Student: How can a binder grip a surface that mixes aromatic rings, histidines and charges of both signs, when every polar group it buries must give up water? That is the problem at this helix-and-loop site on the bacterial damage-inducible protein DinB.

The target sequence is: MADLAKQIVETWAIHNRVMLLTLEHIPDAALSATLSTRGGRDIARQFAHIHMVRVWRLGSFSKKQEVALIEFDKGETPGREKLQAALQQSGELMARYLAFCAGEKEGAVSNFKRGVVPMLGYYISHESHHRGSILLTMKQSGFKLPDELKWKIWEWNKI

The starting nanobody is: QVQLQESGGGLVQAGGSLRLSCAASGSIDDYIGMGWYRQAPGKEREFVAGIFATGRTEYADSVKGRFTISRDNAKNTVYLQMNSLKPEDTAVYYCAVKPKMPPPDPDDPLLTPDYWGQGTQVTVSS

The predicted pose of the binder on its target:
């Protein structure tokens, strides 16, 4: 039980480092790139959305942990440093939340019937969907993908 | 199944106050947020005020400074304090909630609540 709970938390931590590594290697000029013609998200706003979905899941857990998470307004286009700080904060608090669910709640998750492992998978899947969109947007907007985004994000035994 | 029970509506003179309550079944920590919405005769339902599980509040421009949303987690209840009421505030007021799920999109979960109360009438006479 403790070993599985540690694997759940470590899986999330690795994933969050992948997300932070991705943001770190996106050129500043690419942050405003978008494939939408109708006012959809640019890359910066896709990262902001990823973070805000974490904030919404965490809800009052942030207050219980005495953490004031960064919250972005609708349509806000944050700079790199604020995005990095937000993802670091919410990533760490998601790790605590997963540990709480896996341990104290014995795998149960309020308002997520299938429990903590499917919830972990759901959030990784959601954020990976957006990461795919982000990387495609870079390519279609004329930015080269750095080697870090091609290879390092896949090296889960090292990252 | 989410159960929402509104109360506190009624008739009030312009300049008066009312306090609406919405009691939710289960824990309000199970929701991204809760909100109040209103529908005047012949108009579409519109957002009035909302409160996220984080404690952040949002208001429609037409009610800022006059209405205050708050919550009591122990009672699983959200309140809307309505001051300086105007005849144009006359409407059926609905409580609604957004459960915790990552939306596929949008960025504003209070615009797309999933479960609604039955509504309570607020009438402001001039």
């Amino acid at each position: 039980m403790a070993d599985l709970a540690k694997q759940i938390v470590e899986t999330w931590a690795i994933h969050n480092r992948v997300m932070l590594l991705t943001l770190e290697h996106i050129p500043d000029a690419a942050l405003s790139a978008t494939l939408s013609t109708r006012g959809g998200r640019d890359i910066a706003r896709q990262f902001a959305h990823i973070h805000m979905v974490r904030v919404w899941r965490l809800g009052s857990f942030s207050k219980k942990q005495e953490v004031a998470l960064i919250e972005f307004d609708k349509g806000e286009t944050p700079g790199r440093e604020k995005l990095q700080a937000a993802l670091q904060q919410s990533g760490e608090l998601m790790a605590r939340y997963l540990a709480f669910c896996a341990g104290e709640k014995e795998g149960a998750v309020s308002n997520f019937k299938r429990g903590v492992v499917p919830m972990l998978g759901y959030y990784i899947s959601h954020e990976s969907h957006h990461r795919g969109s982000i990387l495609l947007t870079m390519k279609q907007s004329g930015f080269k993908l750095p080697d870090e985004l091609k290879w390092k994000i896949w090296e889960w035994n090292k990252i | 199944q989410v159960q929402l029970q509104e109360s506190g509506g009624g008739l009030v003179q312009a300049g008066g106050s009312l306090r609406l309550s919405c009691a939710a079944s289960g824990s309000i920590d199970d929701y991204i947020g809760m909100g109040w919405y209103r529908q005047a005769p012949g108009k579409e339902r519109e957002f009035v005020a909302g409160i996220f599980a984080t404690g952040r509040t949002e208001y429609a421009d037409s009610v800022k400074g006059r209405f205050t949303i708050s919550r009591d987690n122990a009672k699983n209840t959200v309140y809307l304090q309505m001051n300086s009421l105007k005849p144009e505030d006359t409407a059926v007021y609905y409580c609604a909630v957004k459960p915790k799920m990552p939306p596929p999109d949008p960025d504003d979960p209070l615009l797309t609540p999933d479960y609604w109360g039955q509504g309570t009438q607020v009438t402001v006479s001039s």

Tutor: We can weigh each candidate against the template, meaning the best design so far. All structures and outcomes here are computed, not measured, so real binding may differ. Numbering is sequential along each chain, with no antibody scheme, and substitutions are always in the binder.

Student: Does Phe52→Ala compromise recognition of the target?

Tutor: Yes, predicted recognition is badly compromised. In CDR2, Phe52 rests against the target's Trp56, whereas the alanine candidate cannot be placed reliably. A methyl group probably covers too little of that broad ring.

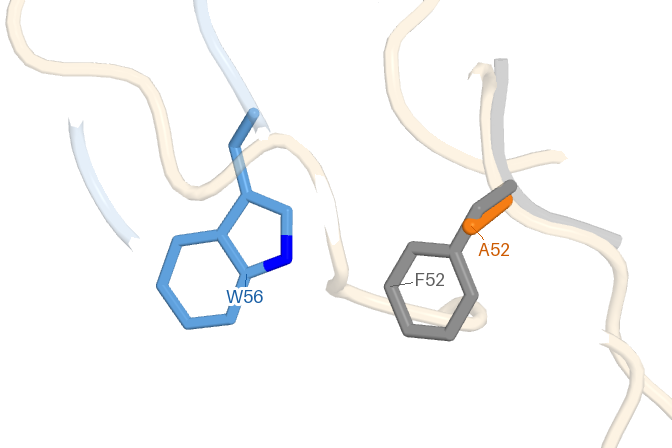
Phe52→Ala, laid onto the template's pose beside target Trp56, with the old side chain gray, the new one orange and the target blue. Each close-up shows one of several predicted models, with close polar atoms joined by dashes; a bond that most other predictions lack is treated as absent in the text.

Student: What's the verdict on Asp30→Leu?

Tutor: Very unfavourable, with much weaker predicted binding. Asp30 in CDR1 hydrogen-bonds to the target's Ser110 and, through its backbone, to Asn111. No dependable pose emerges with leucine, which is similar in size but has no side-chain oxygen to offer this polar loop.

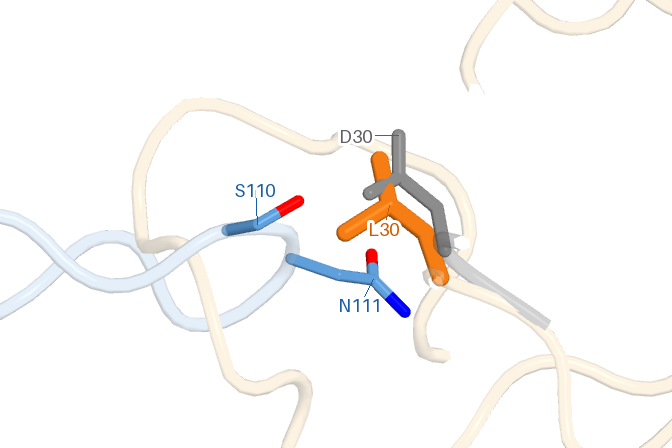
Asp30→Leu, laid onto the template's pose, with target Ser110 and Asn111.

Student: Rate Asp29→Arg as a modification to the binder.

Tutor: Very harmful, most likely. Asp29, also in CDR1, hydrogen-bonds to the target's Ser60. Arginine reverses the charge and lengthens the side chain, and the binding mode becomes uncertain. Either change could be responsible.

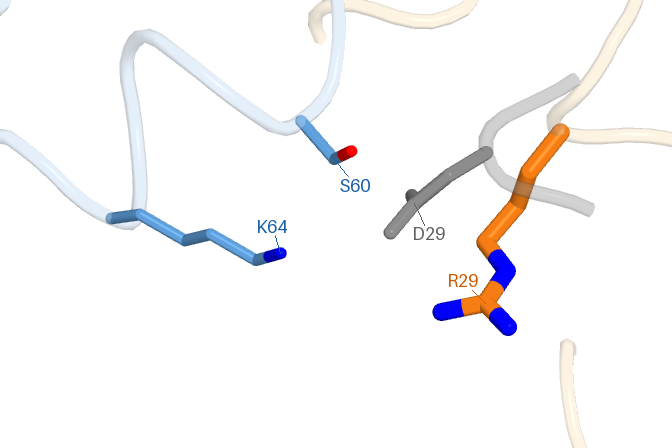
Asp29→Arg with target Ser60 and Lys64.

Student: True or false: Arg56→Gly + Pro109→Asp makes the nanobody a weaker binder.

Tutor: True, it is predicted to become far weaker. Arg56 in CDR2 forms salt bridges with the target's Glu71 and Asp73, while Pro109 in CDR3 lies against target Trp56. The pair removes both a complementary charge and a nonpolar ring, and no convincing complex remains. We can't divide the blame.

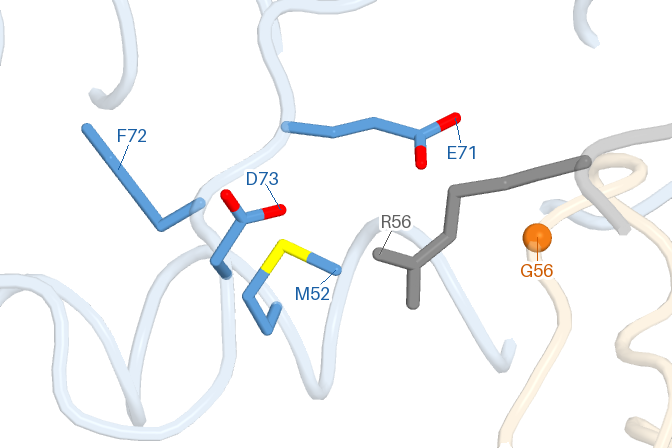
Arg56→Gly with target Met52, Glu71, Phe72 and Asp73.

Student: I only have budget for variants that improve binding. Does Asp107→Gly qualify?

Tutor: It doesn't; predicted binding drops sharply. Asp107 in CDR3 pairs with the target's Arg41. Glycine gives up that salt bridge and may also loosen the loop, and the candidate finds no reliable position. The starting design is still the template.

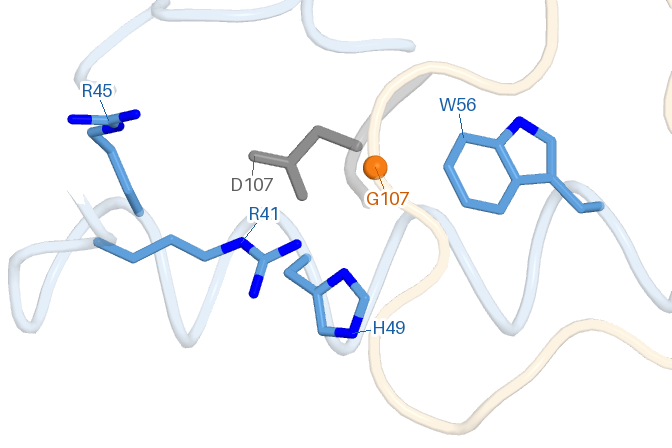
Asp107→Gly with target Arg41, Arg45, His49 and Trp56.

Student: Does Pro99→Asp compromise recognition?

Tutor: No, predicted recognition improves. Pro99 in CDR3 only grazes the target's Asn111, whereas aspartate hydrogen-bonds to it. That bond seems to outweigh two costs: binder Asp105 loses its salt bridge to target Arg41, and binder Lys100 now sits close to the like charge of target Arg57. This candidate becomes the template.

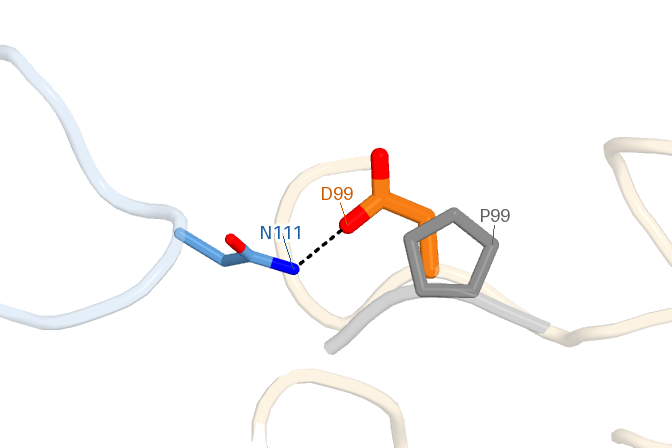
Pro99→Asp with target Asn111.

Student: What's the verdict on Ala53→Gly?

Tutor: Favourable: modelled binding improves. Ala53 in CDR2 touches the target's Gly59, while glycine makes a backbone-to-backbone hydrogen bond with target Ser60. Losing the methyl plausibly lets the main chains approach. Binder Thr54, Asp30 and Asp105 also settle against target Glu71, Asn111 and Arg41 respectively, the last restoring a salt bridge. Gly53 joins Asp99 in the template.

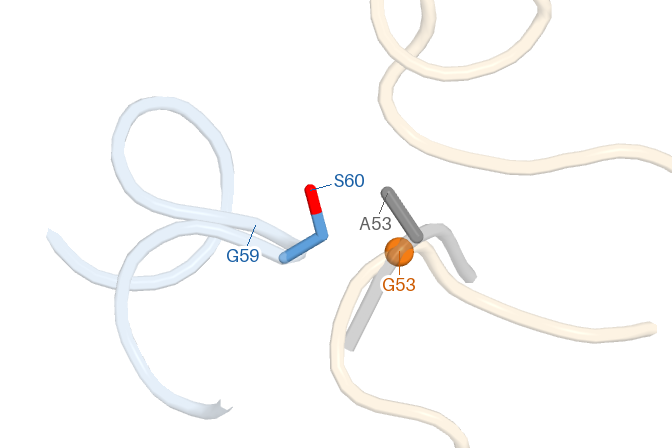
Ala53→Gly with target Gly59 and Ser60.

Student: How would you rate Arg56→Asn?

Tutor: Strongly harmful, most likely. In this template, binder Arg56 lies along the target's Glu71 and forms a salt bridge with Asp73. Asparagine is polar but short and neutral, presumably a poor match for that acidic loop, and the pose becomes doubtful.

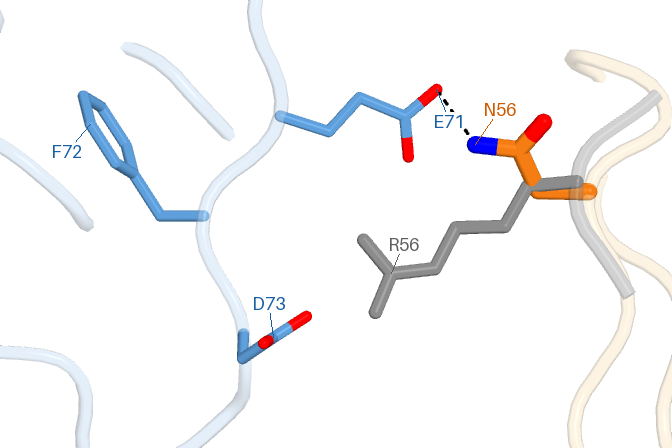
Arg56→Asn with target Glu71, Phe72 and Asp73.

Student: True or false: Gly55→Leu + Arg56→Lys weakens binding.

Tutor: True, and by a lot in the prediction. Gly55 in CDR2 only brushes the target's Lys63, and Arg56 holds the acidic loop. With both replaced, there is no trustworthy pose. Lysine keeps the charge but lacks arginine's flat, hydrogen-bonding head, while leucine may strain a turn that suits glycine. This pair can't tell us whether lysine alone would do.

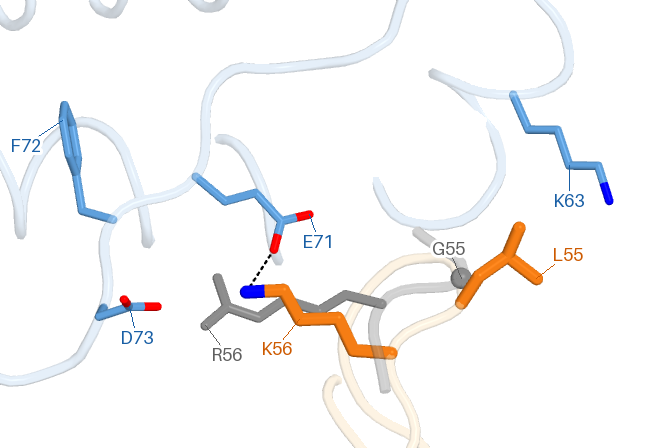
Gly55→Leu + Arg56→Lys with target Lys63, Glu71, Phe72 and Asp73.

Student: Does Met101→Leu + Pro104→Asp earn a place in my budget?

Tutor: It does; predicted binding goes up. Both are in CDR3. Met101 leans on the target's Phe112, and leucine contacts both Phe112 and Tyr122. Pro104 has a backbone hydrogen bond to target His49, whereas Asp104 has no lasting contact. Next door, however, binder Asp105 moves against His49 and gains hydrogen bonds to it and to target His126. Better aromatic packing or a reshaped loop could explain the gain, so neither substitution gets sole credit. Both enter the template.

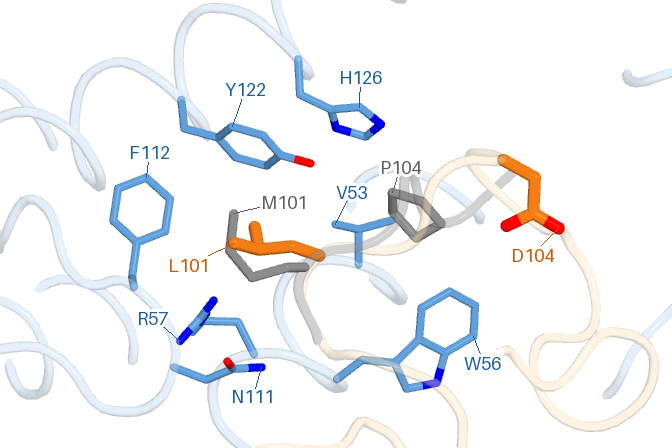
Met101→Leu + Pro104→Asp with target Val53, Trp56, Arg57, Asn111, Phe112, Tyr122 and His126.

Student: Does Asp105→Leu + Pro109→Asp compromise recognition?

Tutor: Yes, severely, according to the prediction. Asp105 hydrogen-bonds to the target's His49, His126 and His130; leucine keeps only the backbone bond to target Arg41. Asp109 trades proline's contact with target Trp56 for a salt bridge to target Lys74.

Elsewhere, binder Asp104 picks up a bond to His49, but binder Asp107 loses Arg41, binder Asp108 leaves Lys74, and binder Glu58 comes close to the like-charged target Asp73. The new bonds apparently can't repay the losses, though we can't say which substitution costs more.

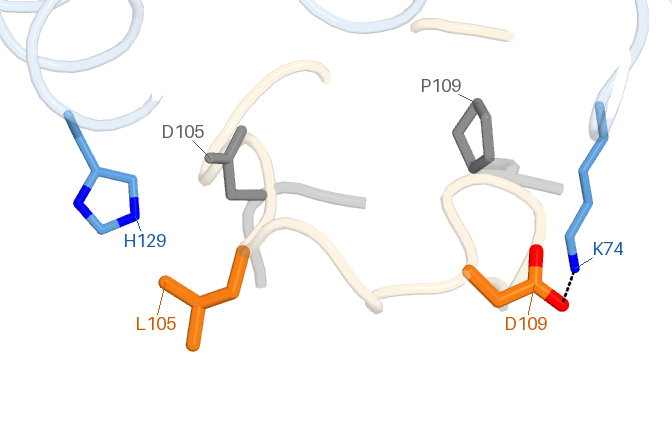
Asp105→Leu + Pro109→Asp with target Lys74 and His129, the template laid onto the new pose.

Student: What's the verdict on Pro109→Val?

Tutor: Unfavourable, with weaker predicted binding. Valine sits against the target's Trp56 just as proline does, so the contacts don't explain it. Perhaps proline's ring also helps hold CDR3 in shape.

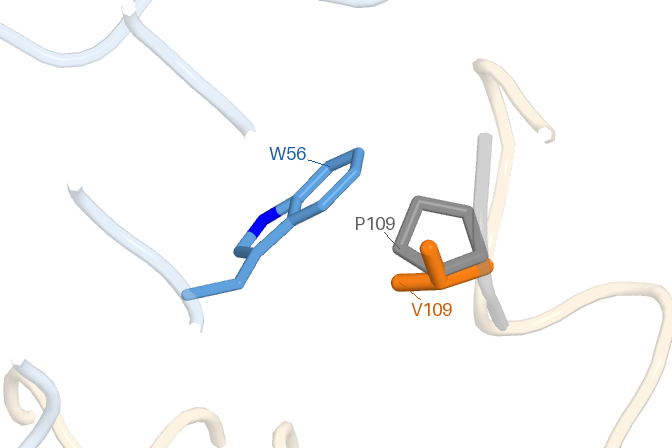
Pro109→Val with target Trp56.

Student: Rate Asp30→Leu + Gly53→Arg.

Tutor: Very harmful, most likely. Asp30 bonds to the target's Ser110 and Asn111, and Gly53 to the backbone of Ser60; without them, the complex is poorly defined. Arginine could crowd that close backbone approach, but Leu30 alone is already damaging in the starting design, so arginine's share is unknown.

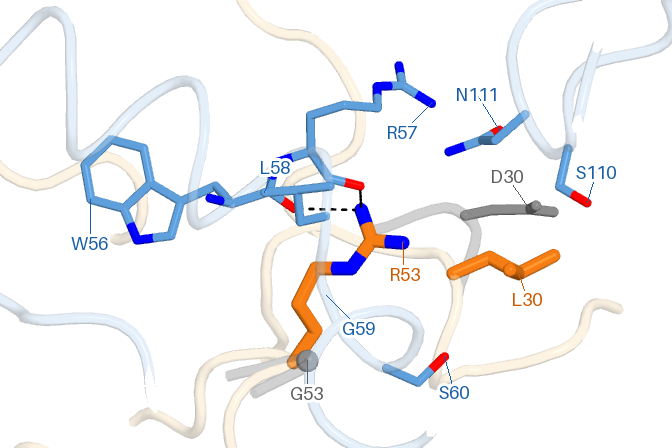
Asp30→Leu + Gly53→Arg with target Trp56, Arg57, Leu58, Gly59, Ser60, Ser110 and Asn111.

Student: True or false: Asp99→Gly makes the nanobody a weaker binder.

Tutor: True, it is expected to be much weaker. The hydrogen bond to the target's Asn111 disappears, and glycine makes no stable contact in its place. Since aspartate also beats proline here, that bond looks valuable, although glycine's flexibility may add to the loss.

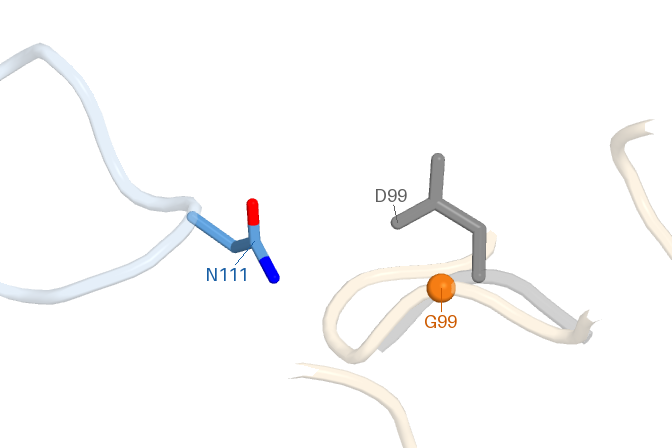
Asp99→Gly with target Asn111.

Student: If I pay only for improved binding, does Asp29→Tyr qualify?

Tutor: It doesn't; predicted binding goes down. Tyrosine rests against the target's Ser60 but loses aspartate's hydrogen bond to it. A bulky ring seems an incomplete replacement for that polar link.

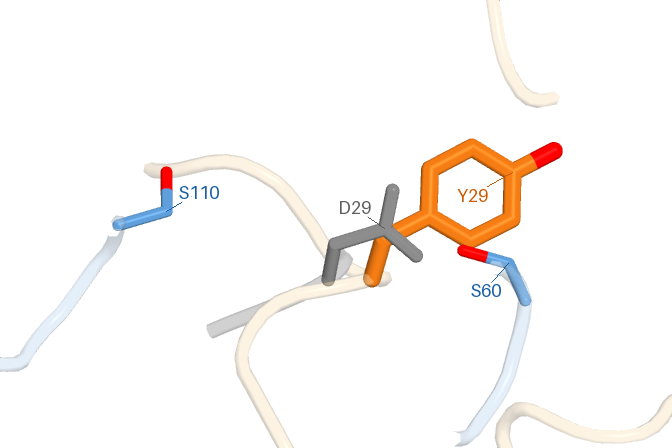
Asp29→Tyr with target Ser60 and Ser110.

Student: Does Asp107→Val compromise recognition?

Tutor: Yes, predicted recognition is heavily compromised. The salt bridge to the target's Arg41 goes, and valine leans on target Lys74 instead. Flexible glycine and branched valine both fare badly here, which points to the missing charge as the common cause.

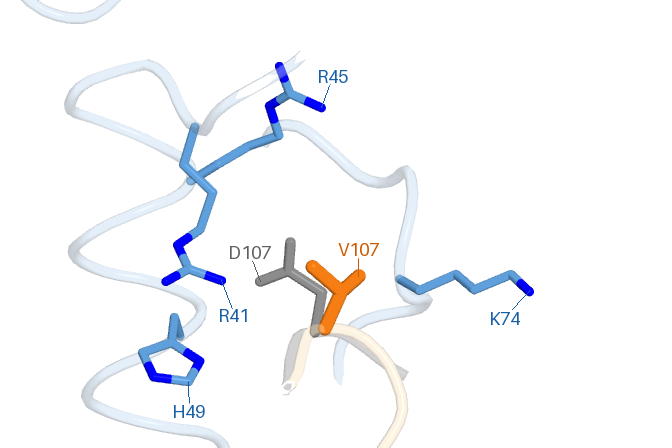
Asp107→Val with target Arg41, Arg45, His49 and Lys74.

Student: What's the verdict on Asp29→Glu?

Tutor: Very unfavourable, with far weaker modelled binding. Glutamate keeps the bond to the target's Ser60 and even adds a salt bridge with target Lys64, while binder Leu101 gains contact with target Val53. But binder Asp30 no longer nestles against Asn111, and binder Lys100 loses both its contact with target Arg57 and its hydrogen bond to that residue's backbone. The extra methylene may shift the whole binder. Arginine, tyrosine and glutamate are all longer than aspartate, which suggests that length matters here.

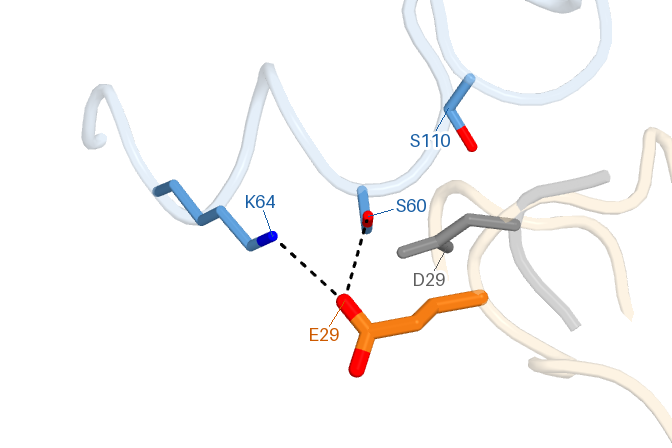
Asp29→Glu with target Ser60, Lys64 and Ser110.

Student: Which design comes out best overall?

Tutor: The template carrying Ala53→Gly + Pro99→Asp + Met101→Leu + Pro104→Asp. It is predicted to bind far better than the starting nanobody, with a well-defined interface.

Its sequence is: QVQLQESGGGLVQAGGSLRLSCAASGSIDDYIGMGWYRQAPGKEREFVAGIFGTGRTEYADSVKGRFTISRDNAKNTVYLQMNSLKPEDTAVYYCAVKDKLPPDDPDDPLLTPDYWGQGTQVTVSS

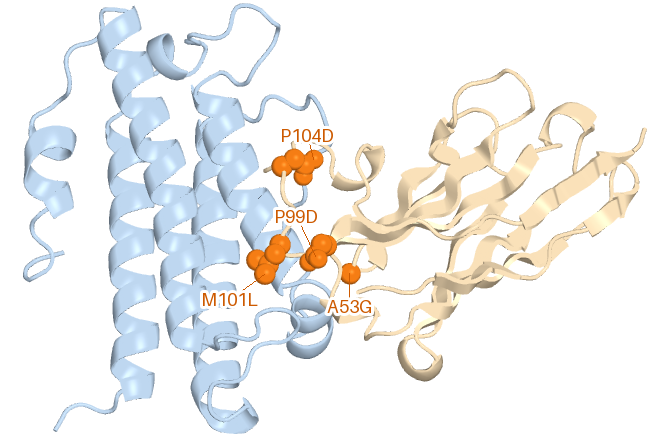
The whole final complex, with the target pale blue, the binder pale orange and the side chains that differ from the start as orange spheres.

Student: So what does this target want from a binder?

Tutor: The predictions favour short acidic side chains at several polar spots: binder Asp29 for target Ser60, Asp30 for Ser110, Asp99 for Asn111 and Asp107 for Arg41. Binder Asp105 meets the target's histidines, though it is never replaced alone. The target's acidic loop at Glu71 and Asp73 calls for the opposite charge, supplied by binder Arg56.

The target's rings suit nonpolar partners: binder Phe52 and Pro109 on Trp56, and Leu101, whose benefit can't be separated from that of Asp104, on Phe112 and Tyr122. At binder position 53, glycine seems to let the backbones meet.

The predictions argue against shrinking Phe52, lengthening Asp29, replacing Pro109, or trading the charged anchors for neutral side chains. They also warn against prizing a new salt bridge when established contacts are lost along with it.